The target is an SCP2 domain-containing protein from Heyndrickxia, with the sequence: MKQTIQFFLNSLARKKQLRMLLPAVPVTVLFRDGDECCLVAFSKERCVQLETGNADFELEMALRQFEQLLSRRARLGTFLKMGELRYRGTYRHFLLLESLFWLSGTPQPAPKSKAKSA

The starting binder is a nanobody (VHH) of 123 residues: EVQLVESGGGVVQPGGSLRLSCAASGFTISKHNMYWYRQAAGIERELIASITSSGRTWYVDSVKGRFTISRDNSENTMYLQMNSLRAEDTGLYYCTALIMRGIWGDIYMQTYWGQGTLVTVSS

Structure prediction before any mutation:
Amino acid sequence: MKQTIQFFLNSLARKKQLRMLLPAVPVTVLFRDGDECCLVAFSKERCVQLETGNADFELEMALRQFEQLLSRRARLGTFLKMGELRYRGTYRHFLLLESLFWLSGTPQPAPKSKAKSA
Amino acid sequence: EVQLVESGGGVVQPGGSLRLSCAASGFTISKHNMYWYRQAAGIERELIASITSSGRTWYVDSVKGRFTISRDNSENTMYLQMNSLRAEDTGLYYCTALIMRGIWGDIYMQTYWGQGTLVTVSS
């Protein structure tokens, strides 16, 4: 979890145009997949993992779905409609996260099969 | 009062082995995620290994295959077995515990740190 989220944060930092979407007052998000978790503060100043704090927003979904979001193979809203994620917090914060995942992502072709050939 | 106390650090030659211990009090280690970090001089702390409450482990690539994280729930102690040590493994090693507290929709996350134990790999 921590490593996947750090990749997401690094992708956000490289796309400086996305700073306009980030809140002036930090919003804290807890990302969870079962017992794996990572708390992050999102703000215009920077987006960083936290060691301590409450979450303004909680997002629970499988780690593989975070990878799909980062490659633009899925949208966060689609997972919500299909009942494949749960969140606690405002819908405004949900939409913020959907925008950040989508706009930070890099389209990827379908993953290659390992050790497979013709 | 959560406390974490590391021990087992020392001076060792390249290729040698050490086992670090992290004795925990004030909580049950089997119910929480536990981590090992290391800090070389002038560098930020680096997460090197983790074990989840369900027992899943993770290692950073630089230590994978050489280091093994484990825990003994009867002793409330976590371990880091370090084999094939290299000069670049020199640093201060910290154990941490991530404890989540609270009720539905109001979760508080707290990370606790030990004092660290020094590992020196030198010829």

Residues are numbered sequentially along each chain, not by an antibody scheme. None of these binders has been made or assayed, and all structures and effects on binding are computed.

The site is rich in charged residues. In the starting model, the binder's CDR2 meets target Asp35 and Glu36, while its framework residues Leu47 and Trp113 touch target Lys2 and Glu51, respectively. The long CDR3 runs beside target residues Glu51 to Asn54 and reaches across strands bearing Arg32, Cys37, Leu39 and Arg88. Each step makes one substitution in the best design so far and is judged against that design.

Step 1 is I107R in CDR3, and predicted affinity increases greatly. Binder Ile107 only grazes the target around Leu30, Arg32 and Glu58. Arginine rests against Leu30, forms a salt bridge with Glu58 and makes a main-chain hydrogen bond with target Ala55. Nearby, binder Trp104 gains contact with target Glu58 and Glu60. A long aliphatic stem with a positive tip suits this mixed surface, apparently enough to outweigh the like charge of target Arg32. The substitution is carried forward.

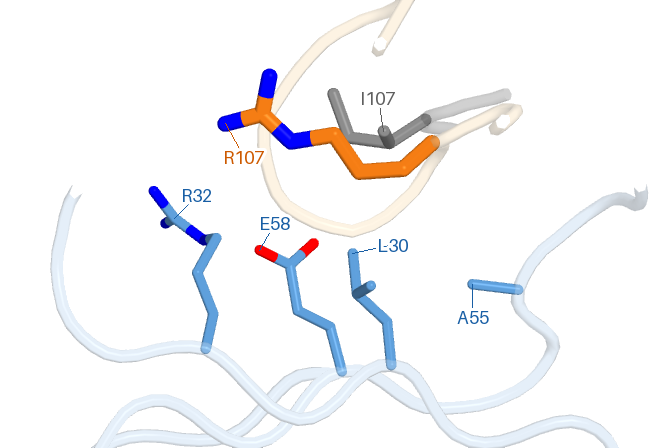
I107R is shown with the old side chain in gray, the new one in orange, and target Leu30, Arg32, Ala55 and Glu58 in blue. In every panel, a dashed line is a polar contact in that particular model; the description keeps to bonds found in a majority of the models.

Step 2, T111H in CDR3, is predicted to be strongly deleterious. Binder Thr111 lies against target Glu51 and hydrogen-bonds to its backbone through both main chain and hydroxyl. The histidine variant cannot be placed reliably on the target. Its ring is probably too bulky to substitute for a hydroxyl so close to the backbone, and Thr111 stays.

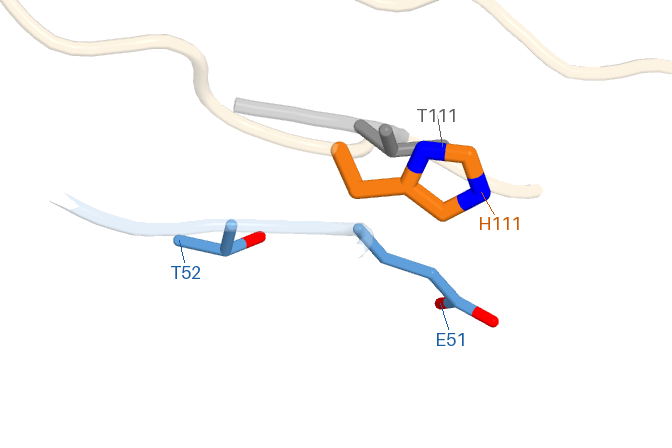
T111H is overlaid on the earlier pose, beside target Glu51 and Thr52.

Step 3 makes W104G, also in CDR3, which is predicted to destabilize the complex severely. Binder Trp104 spreads over target Glu58, Glu60, Arg86, Tyr87 and Arg88. Glycine removes that whole side chain and may also loosen the loop, although the variant gives no dependable model in which to check this. Tryptophan is kept.

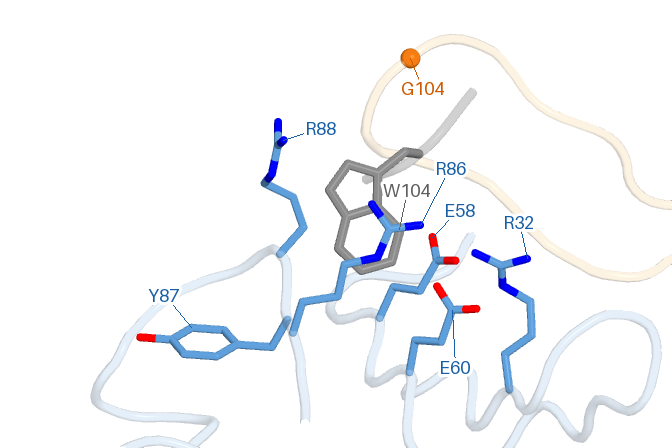
W104G is overlaid on the earlier pose, near target Glu58, Glu60 and Arg88.

In step 4, the CDR2 substitution T52K is predicted to impair binding greatly. Binder Thr52 touches target Asp35 and hydrogen-bonds to it. Lysine might seem a natural partner for an aspartate, but the variant's placement is uncertain. A likely explanation is that a long side chain cannot fit where a short one already reaches its partner. The substitution is discarded.

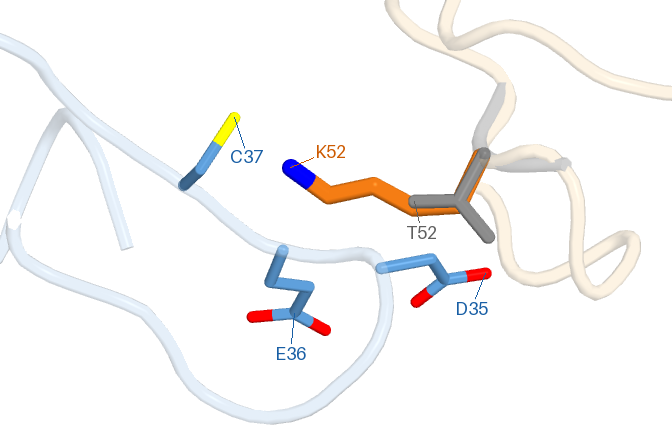
T52K is superimposed on the earlier pose, with target Asp35, Glu36 and Cys37.

Step 5 is T111S, and predicted affinity decreases. Serine preserves threonine's hydrogen bonds to the backbone of target Glu51 and even adds one to its side chain, so the local contacts do not explain the loss. Threonine's extra methyl group may help hold the loop in an extended shape. Elsewhere, binder Arg56 loses its packing against target Glu36. Thr111 is retained.

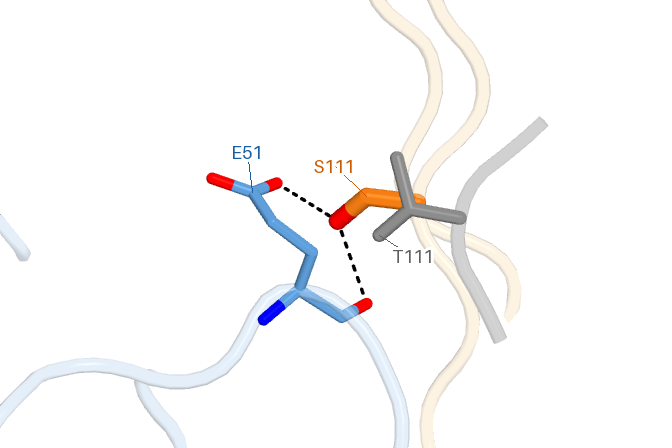
T111S is shown beside target Glu51.

Step 6, W58T in CDR2, is predicted to be neutral. Binder Trp58 leans on target Gln3, whereas threonine contacts Lys116 and Ser117 near the target's C terminus. Either the large ring contributes little here or the new contacts compensate for it. The best design so far keeps Trp58.

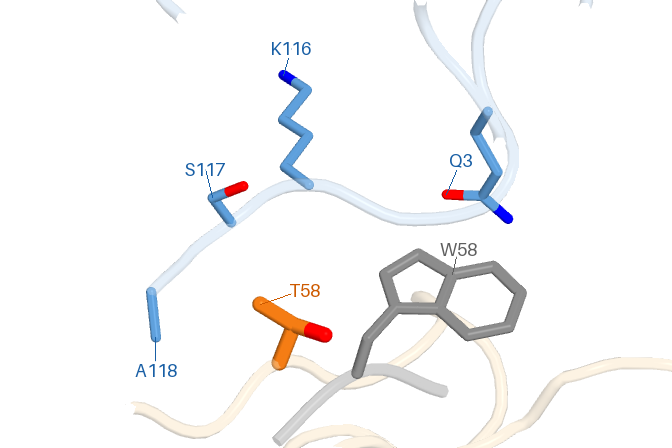
W58T is shown with target Gln3, Lys116, Ser117 and Ala118.

Step 7 introduces T111R, which is predicted to impair binding severely. Arginine could in principle pair with target Glu51, but it lacks the short hydroxyl that bonds to that residue's backbone. No trustworthy arrangement of the complex emerges, so the new contacts are unknown. The variant is set aside.

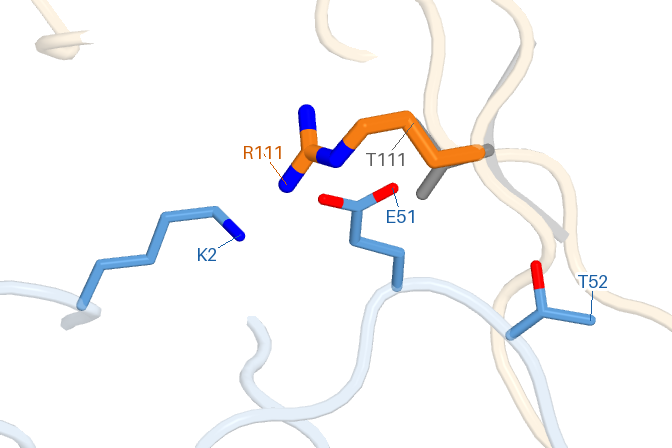
T111R is overlaid on the earlier pose, with target Lys2, Glu51 and Thr52.

With W104E in step 8, predicted affinity decreases sharply. The patch under binder Trp104 includes target Arg86 and Arg88, but also Glu58 and Glu60. Glutamate gives up the broad ring and may be repelled by these acidic residues, though the model is too uncertain to show it. The best design so far is unchanged.

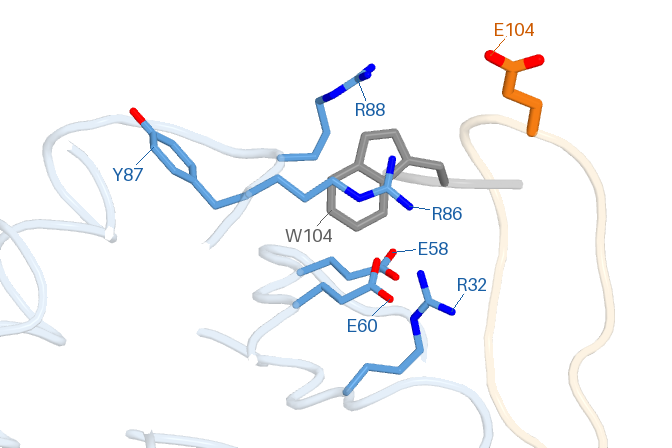
W104E is placed on the earlier pose, among target Glu58, Glu60, Arg86 and Arg88.

Step 9, W104L, is predicted to be highly deleterious. Leucine keeps the position hydrophobic, yet the variant has no well-defined binding mode. A small, branched side chain presumably cannot span the target from Glu58 to Arg88 as the flat indole does. Trp104 remains.

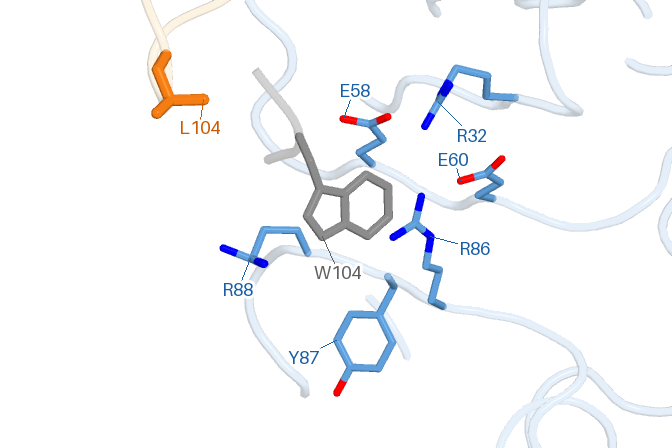
W104L is superimposed on the earlier pose, near target Glu58, Tyr87 and Arg88.

Step 10 makes W104Y and is predicted to destabilize the complex greatly. Tyrosine offers a flat aromatic ring, but this variant also cannot be positioned with confidence. Aromatic character alone therefore seems insufficient, and the size and shape of tryptophan's fused rings probably matter. Tyrosine is not adopted.

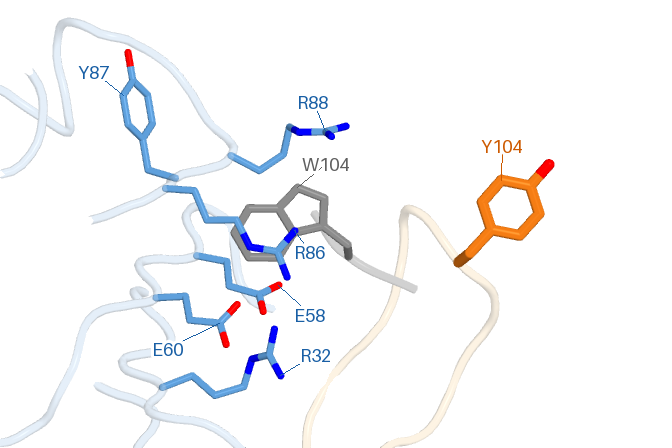
W104Y is overlaid on the earlier pose, with target Glu60, Arg86, Tyr87 and Arg88.

Step 11, M109I in CDR3, is predicted to improve binding. Binder Met109 contacts target Leu39 and Glu51. Isoleucine instead sits against Leu30 and Leu39, keeping the main-chain hydrogen bond to target Gly53. A β-branched hydrophobic residue plausibly suits both the leucines and an extended backbone. Binder Met100 also gains contact with target Arg32 and Cys37, while binder Thr52 and Ser54 lose hydrogen bonds to target Asp35. Ile109 joins Arg107 in the best design so far.

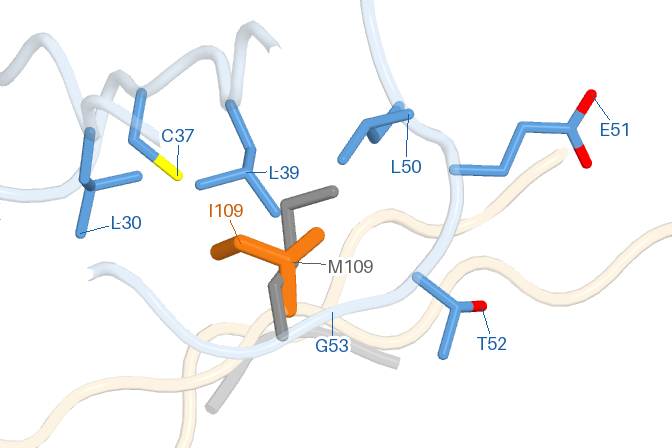
M109I is shown with target Leu30, Leu39, Glu51 and Gly53.

Step 12 applies T111R to this updated design, and predicted affinity decreases steeply. This time the contacts can be read. Arginine keeps the main-chain hydrogen bond with target Glu51 and adds a salt bridge to it, but the hydroxyl's bond is gone and the new charge lies close to target Lys2. The salt bridge apparently cannot repay these costs, so Thr111 stays.

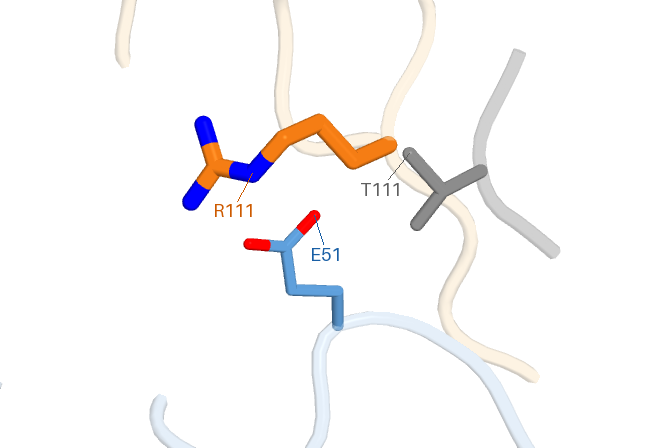
T111R is shown next to target Glu51.

Step 13 is W104S, which is predicted to impair binding heavily. Serine is much too small to cover the target residues beneath the tryptophan, and no reliable complex is obtained. The result fits the inference that this position needs a broad ring surface. Trp104 is kept.

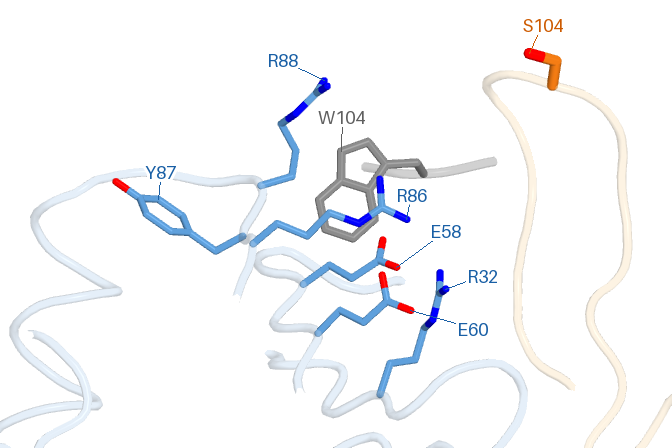
W104S is placed on the earlier pose, near target Glu58, Glu60 and Arg88.

Step 14, Y108S in CDR3, is predicted to be beneficial. Binder Tyr108 lies on target Gly53 and Asn54, whereas serine touches only Asn54. Binder Leu98 gains contact with target Cys37, and binder Ile109 exchanges target Leu30 for Glu51. The smaller residue may let the loop settle more comfortably, although its own contacts do not account for the gain. Ser108 is carried forward.

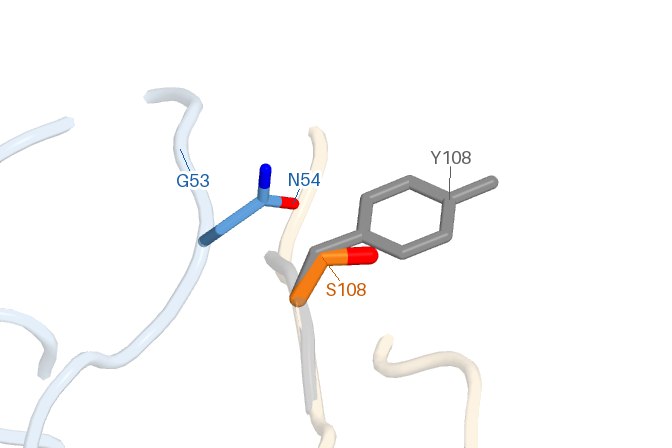
Y108S is shown beside target Gly53 and Asn54.

Step 15 makes R107L, which is predicted to destabilize the complex substantially. Leucine still touches target Leu30 and Glu58, preserves the main-chain bond to Ala55 and removes the like charge near Arg32. It cannot form the salt bridge with Glu58, however. Since isoleucine also fares much worse than arginine here, that charge pair is the likeliest source of the advantage. Arg107 is retained.

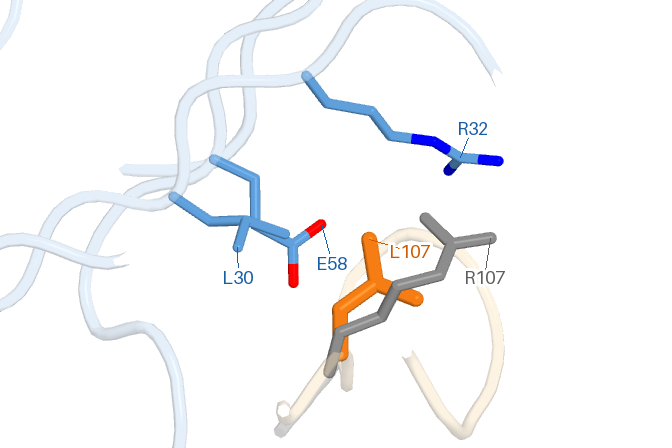
R107L is shown with target Leu30, Arg32 and Glu58.

The best design overall combines I107R, Y108S and M109I. Its interface is modelled with confidence, and it is predicted to bind far better than the starting nanobody. Its sequence is: EVQLVESGGGVVQPGGSLRLSCAASGFTISKHNMYWYRQAAGIERELIASITSSGRTWYVDSVKGRFTISRDNSENTMYLQMNSLRAEDTGLYYCTALIMRGIWGDRSIQTYWGQGTLVTVSS

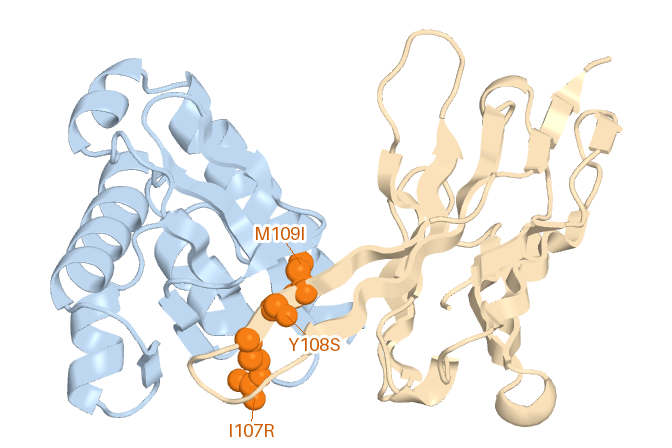
The whole complex is shown with the target in pale blue, the binder in pale orange, and the side chains from I107R, Y108S and M109I as orange spheres.

For this target, the predictions favor an interface carried by CDR3, whose main chain pairs with target Glu51, Gly53 and Ala55. They favor tryptophan at binder position 104 to cover the patch around target Glu58, Glu60 and Arg88, and arginine at 107 to pair with Glu58. Along the same loop, they prefer a small serine to tyrosine at 108, a branched hydrophobic isoleucine at 109 against target Leu39, and threonine at 111 to bond to the Glu51 backbone. In CDR2, binder position 52 does better with threonine than with lysine, while 58 accepts tryptophan or threonine.

The predictions argue against shrinking binder Trp104, placing a purely hydrophobic residue at 107, or putting bulky or positive side chains at 111 or lysine at 52. A nearby acidic residue is not reason enough to add a positive charge, because the side chain must also suit the space and its other neighbors.